# Nanobody variants against the acetolactate synthase 2 small subunit

The target is the acetolactate synthase 2 small subunit from Gammaproteobacteria.

Target sequence: MMHTLAITVQQRPEVLERVLRVTRHRGFTVTNMQMRLLDDASMALDMQVQAERAIELLSNQLDKLIDVTHCEVLTQASAKQRAHA

Starting nanobody, numbered sequentially along the chain: DVQLVESGGGLVQPGGSLRLSCAASGRTSSLSFTGWFRQAPGKEREFIGAINLSDGTTYYAVSEKGRFTISRDNSKNTLYLQMNSLRPEDTAVYYCAATRSSAITSLFERADYWGQGTLVTVSS

A model of the two together, with the target as the first chain:
Amino acid sequence: MMHTLAITVQQRPEVLERVLRVTRHRGFTVTNMQMRLLDDASMALDMQVQAERAIELLSNQLDKLIDVTHCEVLTQASAKQRAHA
Amino acid sequence: DVQLVESGGGLVQPGGSLRLSCAASGRTSSLSFTGWFRQAPGKEREFIGAINLSDGTTYYAVSEKGRFTISRDNSKNTLYLQMNSLRPEDTAVYYCAATRSSAITSLFERADYWGQGTLVTVSS
């Protein structure tokens, strides 16, 4: 099951390593990641993850990190999900 | 150089439906994502969903329970938000936003363009 996490972090030492460590410890595999610095010294992180576990196990832990200011779980809509007939 | 104009807001009864439009004009070819946000009085702005303009993939906040659908016009200059089963707590000003950034998270923090908003009121 694949999920996209939209994560805003403060630019602090080792913040990206902490995000990745939590992700791994919760049993999620990162399949894609893109990061951009924002003009207020925060970072916009798009992280796509894959696992057989509920995404809340990861998003709730990331939301608790002191340097994570926002964590949004995004679901993609599939046009084919209604094609049963 | 890009302008976004929302329309379609209004008064609707609980359980009703409403379709919002976001018309984009100007140098729209530079845009990567366009999406919908809302802000109720006294609350923080809330993400609803977005579309990747290059491949048409739609994204929704996981807190949305499938009542809202994002789509676009064949011209690709108009984004729609179809809202069904409306409740009084959906009362808010709905905003369209867009970013040139390839990172969808940039839409949340530093969208390059914002519309002026359209008011949706859900009341009996």

All structures and binding effects described here are computed, and none has been measured.

## CDR2 and CDR3 along the target's strands

How would you characterise the impact of swapping the binder's tyrosine 59 to phenylalanine? The bound state is predicted to be essentially unaltered. Without its hydroxyl, this CDR2 ring still rests on target Leu74 and Gln76 and also reaches Thr4, so the hydroxyl seems dispensable. The starting design remains the template, the best design so far on which each mutant is built.

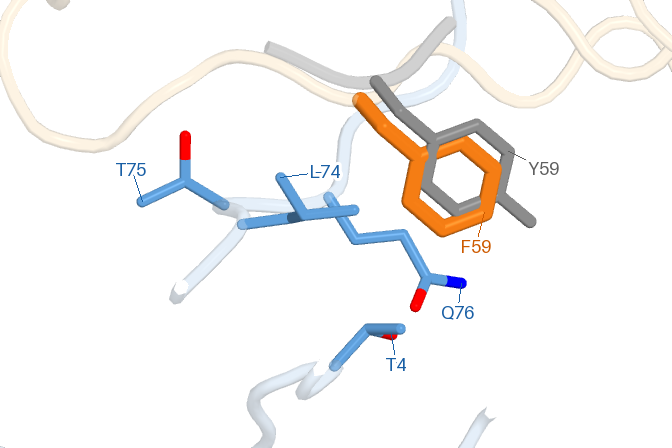
Tyrosine 59 (gray) to phenylalanine (orange), with target Thr4, Leu74 and Gln76 in blue. The close-ups each come from a single predicted structure, whose polar contacts are dashed; the text counts only contacts that most of the models share.

Does alanine 103 to tyrosine improve complementarity at the interface? No, predicted binding is about the same. In CDR3, Ala103 offers a backbone hydrogen bond to target Gln34. Tyrosine instead covers target Gln34, Met35, Arg36 and Asp46 and bonds to the Met35 backbone, while binder Ser102 loses its bond to Gln34. Gains and losses may cancel, and the template stays.

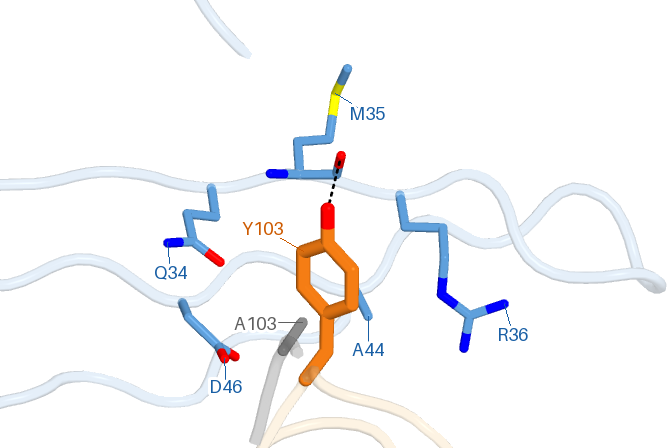
Alanine 103 to tyrosine, with target Gln34, Met35, Arg36 and Asp46.

Can tyrosine 59 to isoleucine, phenylalanine 108 to tyrosine, glutamate 109 to glutamine and arginine 110 to histidine together be regarded as beneficial? No, they are predicted to be detrimental. The original residues touch target Leu74, His70, Thr8 and Asp39 respectively, among others. The mutant cannot be placed reliably on the target, so its contacts cannot show which swap is responsible.

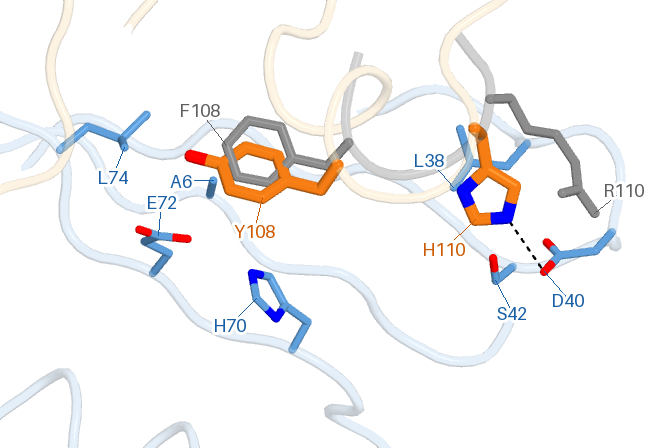
Phenylalanine 108 to tyrosine and arginine 110 to histidine, with target Asp40, His70 and Glu72.

Would ordering threonine 58 to isoleucine, alanine 103 to leucine, threonine 105 to asparagine and glutamate 109 to glycine give you a better binder? Yes, a better binder is predicted, and it becomes the template. Ile58 keeps the backbone hydrogen bond with target Ala77 and adds packing there. Leu103 trades a backbone bond for packing against target Gln34, Arg36 and Asp46. Asn105 gains bonds to target Thr8 and the Ile7 backbone but loses the side-chain bond to Asp46, while Gly109 gives up target Thr8 and Leu38. Added packing may explain the gain, but no single swap can take the credit.

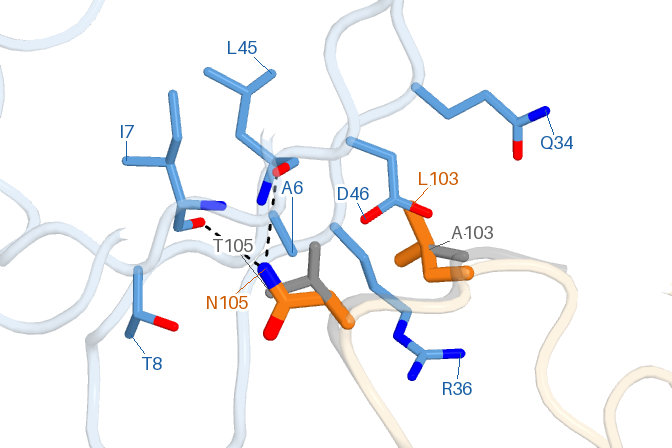
Threonine 105 to asparagine and alanine 103 to leucine, with target Thr8, Gln34, Arg36 and Asp46.

Would returning asparagine 105 to threonine tighten or loosen the grip on the target? It is expected to tighten it, and the swap is carried forward. Threonine drops the bond to target Thr8, but regains the side-chain bond to Asp46 and packs against Ile7. Its hydroxyl and methyl group appear to suit this partly polar, partly nonpolar site. An improved combination can thus contain an unfavorable swap.

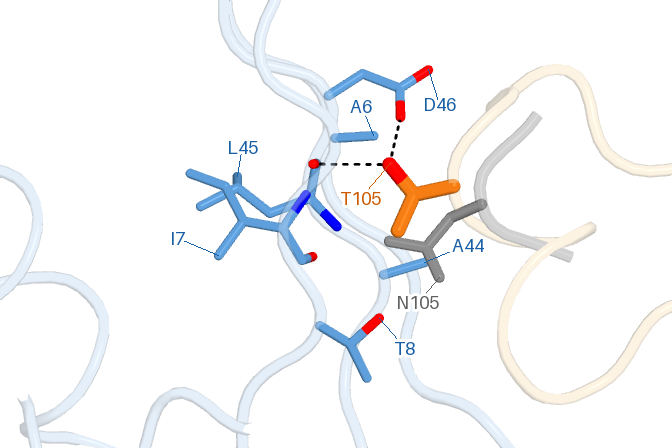
Asparagine 105 to threonine, with target Ile7, Thr8 and Asp46.

## CDR3 around target Arg36, Asp40 and Leu74

How do isoleucine 58 to methionine, serine 101 to alanine, leucine 103 to arginine and arginine 110 to proline affect the bound state? It is predicted to be strongly destabilised. Leu103 lies against target Arg36, where another arginine could be repelled, and proline could distort CDR3 where Arg110 meets target Leu38 and Asp40. Both ideas are conjecture, since no dependable bound structure emerges.

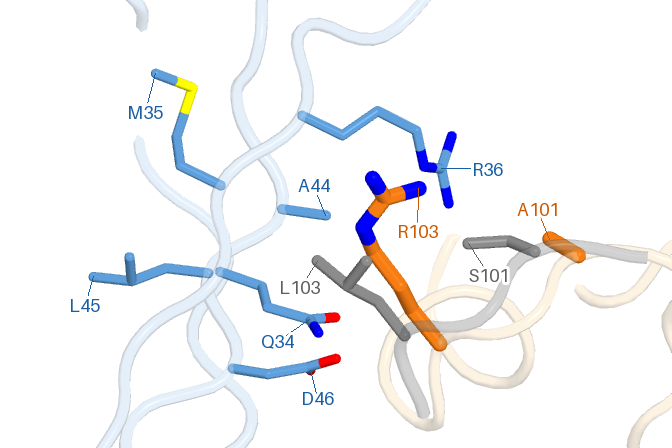
Leucine 103 to arginine and serine 101 to alanine, with target Gln34, Arg36 and Asp46.

Do serine 32 to glycine, serine 102 to glutamate and phenylalanine 108 to isoleucine improve complementarity? Yes, predicted binding improves, and all three enter the template. Ser102 only grazes target Arg36, whereas the negatively charged Glu102 forms a salt bridge with it. Ile108 keeps contact with target Glu72 and exchanges Ala6 and His70 for Leu74. Binder position 32, in CDR1, makes no lasting contact either way. The charge pair and the nonpolar packing are both plausible contributors.

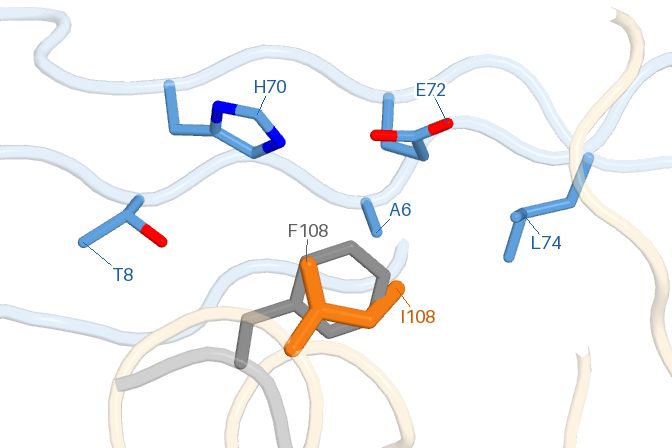
Phenylalanine 108 to isoleucine, with target Ala6, His70, Glu72 and Leu74.

Can arginine 110 to tryptophan be regarded as beneficial for engaging the target? No, it is computed to be detrimental. Arg110 only brushes target Asp40 in this template, and tryptophan finds no stable partner. So small a contact change explains little, although losing a positive charge near acidic target residues may matter.

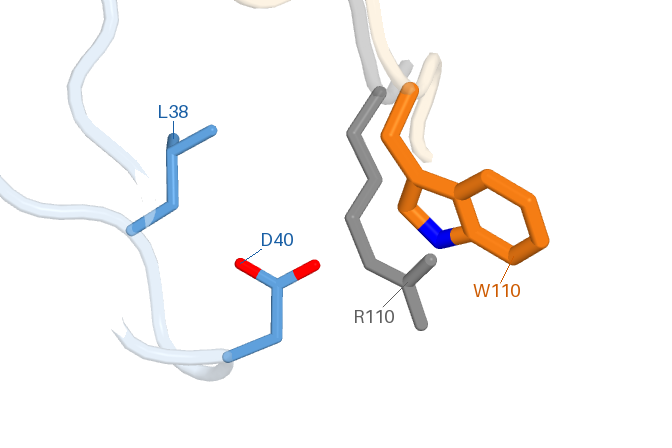
Arginine 110 to tryptophan, with target Leu38 and Asp40.

Would ordering glycine 56 to alanine, isoleucine 104 to proline and serine 106 to glycine give you a better binder? No, a far worse one is predicted, with no trustworthy placement on the target. Binder Gly56 and Ser106 make only marginal contact, but Ile104 rests on target Leu74 and bonds through its backbone to Asp46. Proline lacks an amide hydrogen and restricts the backbone, so it may disrupt this arrangement, though its effect is not isolated.

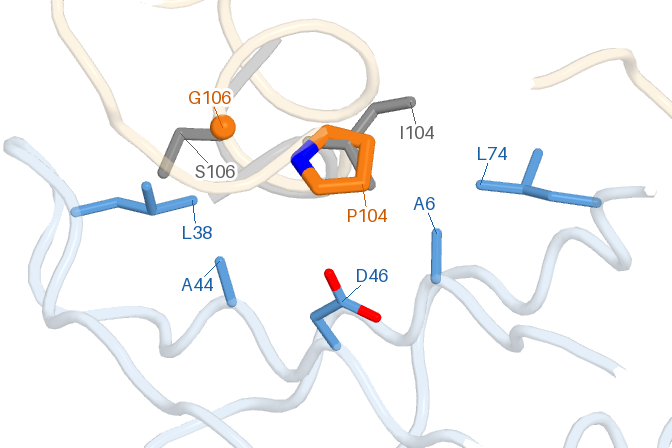
Isoleucine 104 to proline and serine 106 to glycine, with target Leu38, Asp46 and Leu74.

Would isoleucine 108 to histidine tighten or loosen the grip? It is expected to loosen it considerably. Histidine forms hydrogen bonds with target His70 and Glu72 but abandons isoleucine's contact with Leu74. The site seems to prefer a nonpolar side chain, perhaps because the new bonds do not repay the cost of stripping water from polar groups.

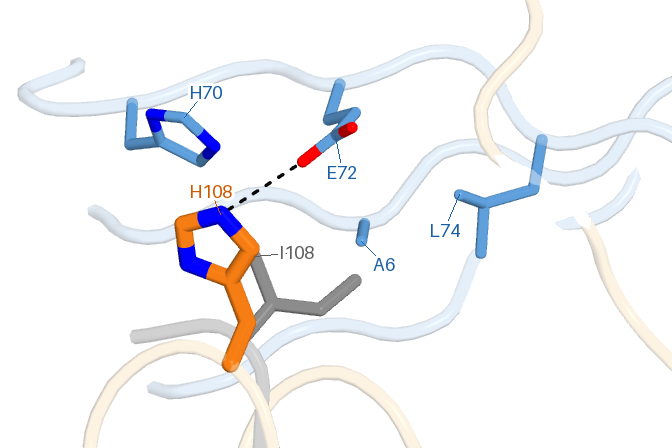
Isoleucine 108 to histidine, with target His70, Glu72 and Leu74.

## The CDR2 edge and the surface around target Thr8

How would you characterise the impact of glycine 56 to glutamine? The modelled bound state is about as stable as before, and the template keeps glycine. Either residue merely skims target Ala79, so this CDR2 position appears to have room for a side chain but little for it to hold.

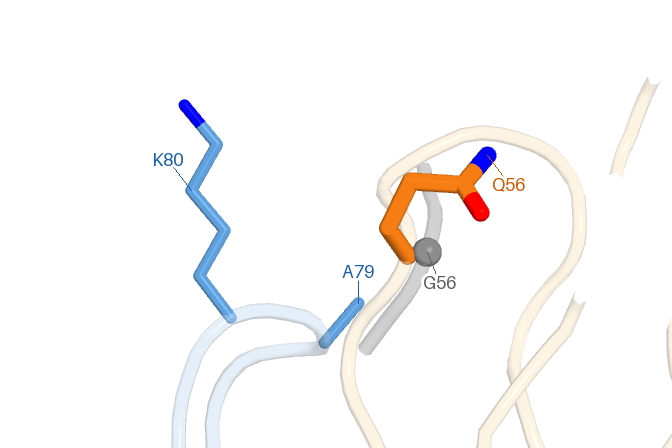
Glycine 56 to glutamine, with target Ala79 and Lys80.

Do glycine 56 to alanine, serine 101 to isoleucine and threonine 105 to isoleucine improve the fit? No, predicted binding worsens sharply. Ala56 makes no steady contact. Ile105 adds packing with target Leu45 and His70 but lacks the hydroxyl that bonds to Asp46 and the Leu45 backbone. Ile101 settles against target Arg36, while binder Glu102 loses its salt bridge there. The lost polar interactions probably outweigh the extra packing.

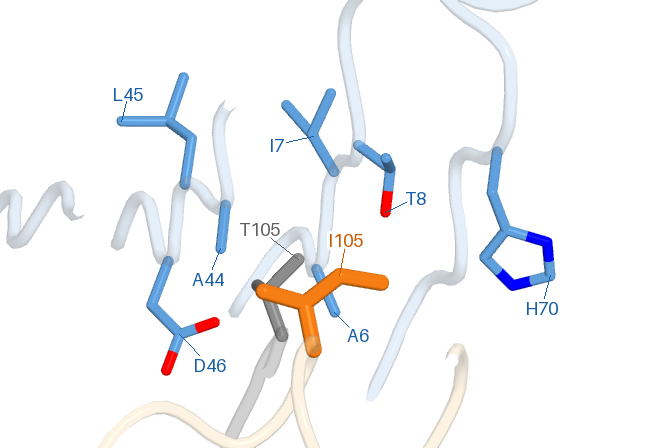
Threonine 105 to isoleucine, with target Leu45, Asp46 and His70.

Can glycine 109 to glutamate be regarded as beneficial? Yes, it is predicted to be beneficial, and this starting residue rejoins the template. Glycine scarcely reaches target Thr8, whereas glutamate hydrogen-bonds to it and lies against both Thr8 and Leu38. Its length probably lets the carboxylate reach the hydroxyl while the carbon stem packs.

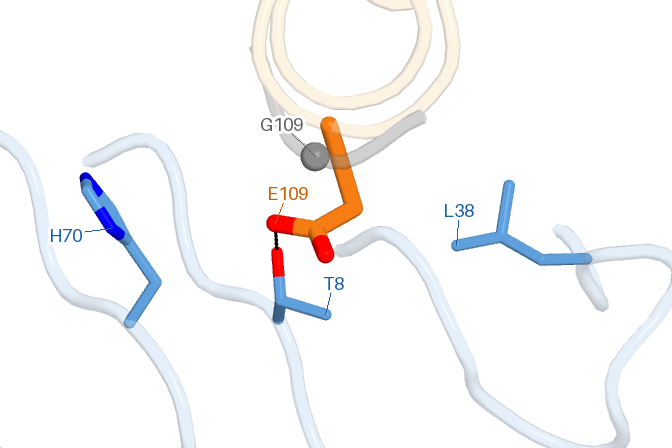
Glycine 109 to glutamate, with target Thr8, Leu38 and His70.

Would ordering arginine 100 to serine, glutamate 102 to serine and threonine 105 to asparagine give you a better binder? No, a much worse one is expected. Binder position 100 has no persistent contact before or after. Ser102 replaces the salt bridge to target Arg36 with a hydrogen bond to Gln34. Asn105 bonds to target Thr8 but loses threonine's side-chain bonds to Asp46 and the Leu45 backbone. This agrees with the earlier preference for threonine, although the other swaps may share the blame.

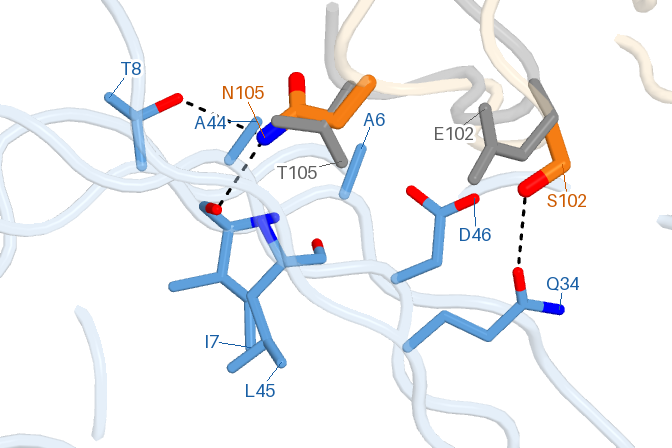
Threonine 105 to asparagine and glutamate 102 to serine, with target Thr8, Gln34, Leu45 and Asp46.

## CDR3 from target Gln34 to Asp46

Would glycine 56 to serine, threonine 57 to isoleucine, isoleucine 104 to tryptophan and glutamate 109 to aspartate tighten or loosen the grip? They are predicted to loosen it. Ser56 has no steady partner, Ile57 stays on target Gln76, and Trp104 preserves isoleucine's contacts while adding packing with target Asp46. The shorter Asp109 still bonds to target Thr8 but leaves Leu38 for His70. With so much retained, the contacts point to no clear cause.

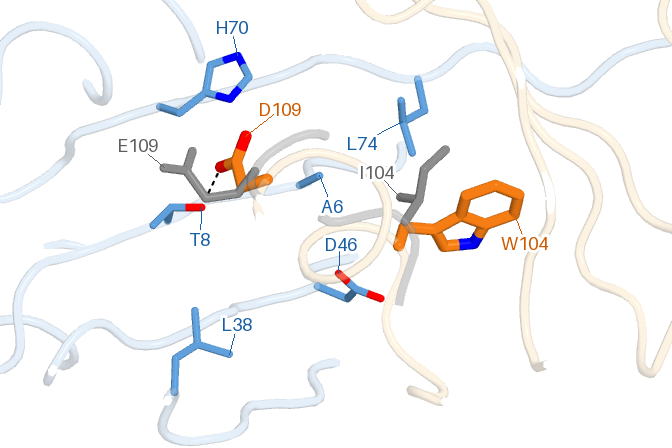
Glutamate 109 to aspartate and isoleucine 104 to tryptophan, with target Thr8, Asp46, His70 and Leu74.

What does arginine 110 to tyrosine do to the bound state? It is computed to be greatly destabilised. Tyrosine keeps arginine's contact with target Leu38 and adds a hydrogen bond to Asp40, but binder Glu109 loses its bond to target Thr8 and its packing with Leu38. The ring may unsettle its neighbor. Taken with the tryptophan mutant, this suggests that a flexible, positive side chain suits the position better than an aromatic one.

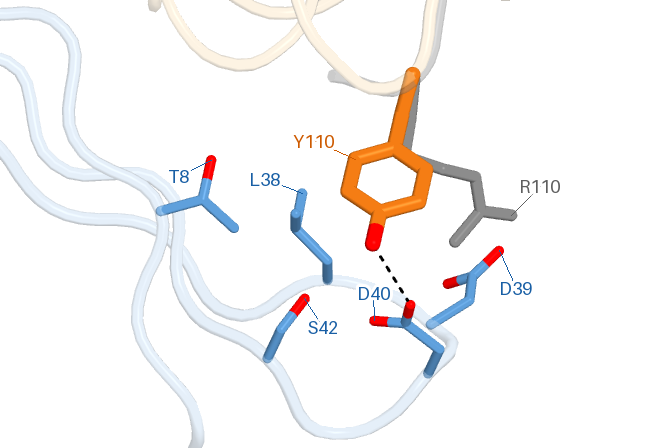
Arginine 110 to tyrosine, with target Thr8, Leu38 and Asp40.

Does leucine 103 to serine improve complementarity? No, predicted binding worsens, and the template keeps leucine. Leucine spans target Gln34, Met35, Arg36, Ala44 and Asp46, whereas serine only touches Arg36 and bonds to Asp46. Lost nonpolar packing is a likely cause. Size alone seems insufficient, since tyrosine does no better than alanine in the starting design.

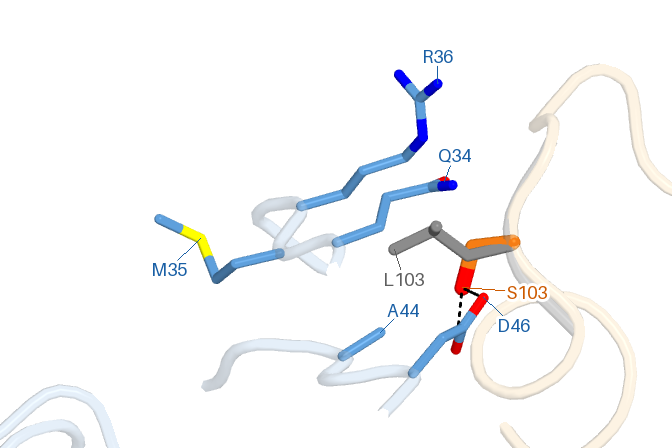
Leucine 103 to serine, with target Gln34, Met35, Arg36, Ala44 and Asp46.

## The whole interface

The best design overall is the template formed by glycine 109 to glutamate: DVQLVESGGGLVQPGGSLRLSCAASGRTSSLGFTGWFRQAPGKEREFIGAINLSDGTIYYAVSEKGRFTISRDNSKNTLYLQMNSLRPEDTAVYYCAATRSELITSLIERADYWGQGTLVTVSS

It differs from the start by serine 32 to glycine, threonine 58 to isoleucine, serine 102 to glutamate, alanine 103 to leucine and phenylalanine 108 to isoleucine. It is predicted to bind far better, and its interface is modelled with confidence.

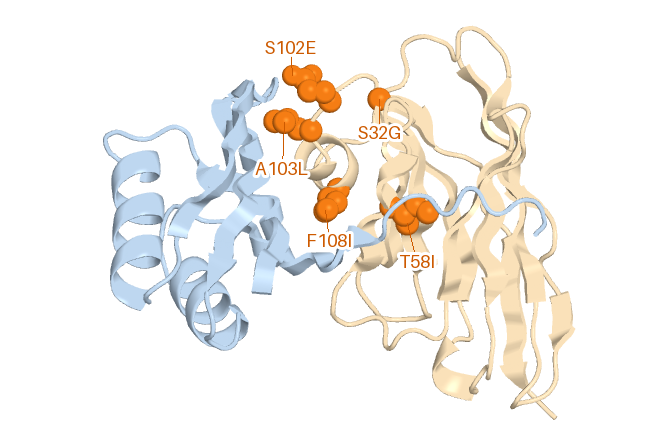
The final complex, with the target pale blue, the binder pale orange and side chains that differ from the start as orange spheres.

The predictions favor a binder that engages the target's strands through both backbone and side chains. Binder Ile58, Tyr60 and Val62 pair backbone to backbone with target Ala77, Thr75 and Val73. Binder Phe47, Tyr59, Ile104 and Ile108 gather around target Leu74, and phenylalanine serves about equally well at 59.

In CDR3, they favor a medium-sized nonpolar residue at 103, threonine at 105 for target Asp46 and the nearby backbone, a nonpolar residue at 108, glutamate at 109 for target Thr8 and Leu38, and arginine at 110. Glutamate at 102, opposite target Arg36, and isoleucine at 104 also look useful, though the evidence comes only from combined swaps.

The predictions argue against serine at 103, asparagine at 105, histidine at 108, glycine at 109, and tryptophan or tyrosine at 110. With less certainty, they also discourage arginine at 103, isoleucine at 105 and proline at 104 or 110. On this target, a new hydrogen bond that comes at the expense of existing packing is generally predicted to be a poor trade.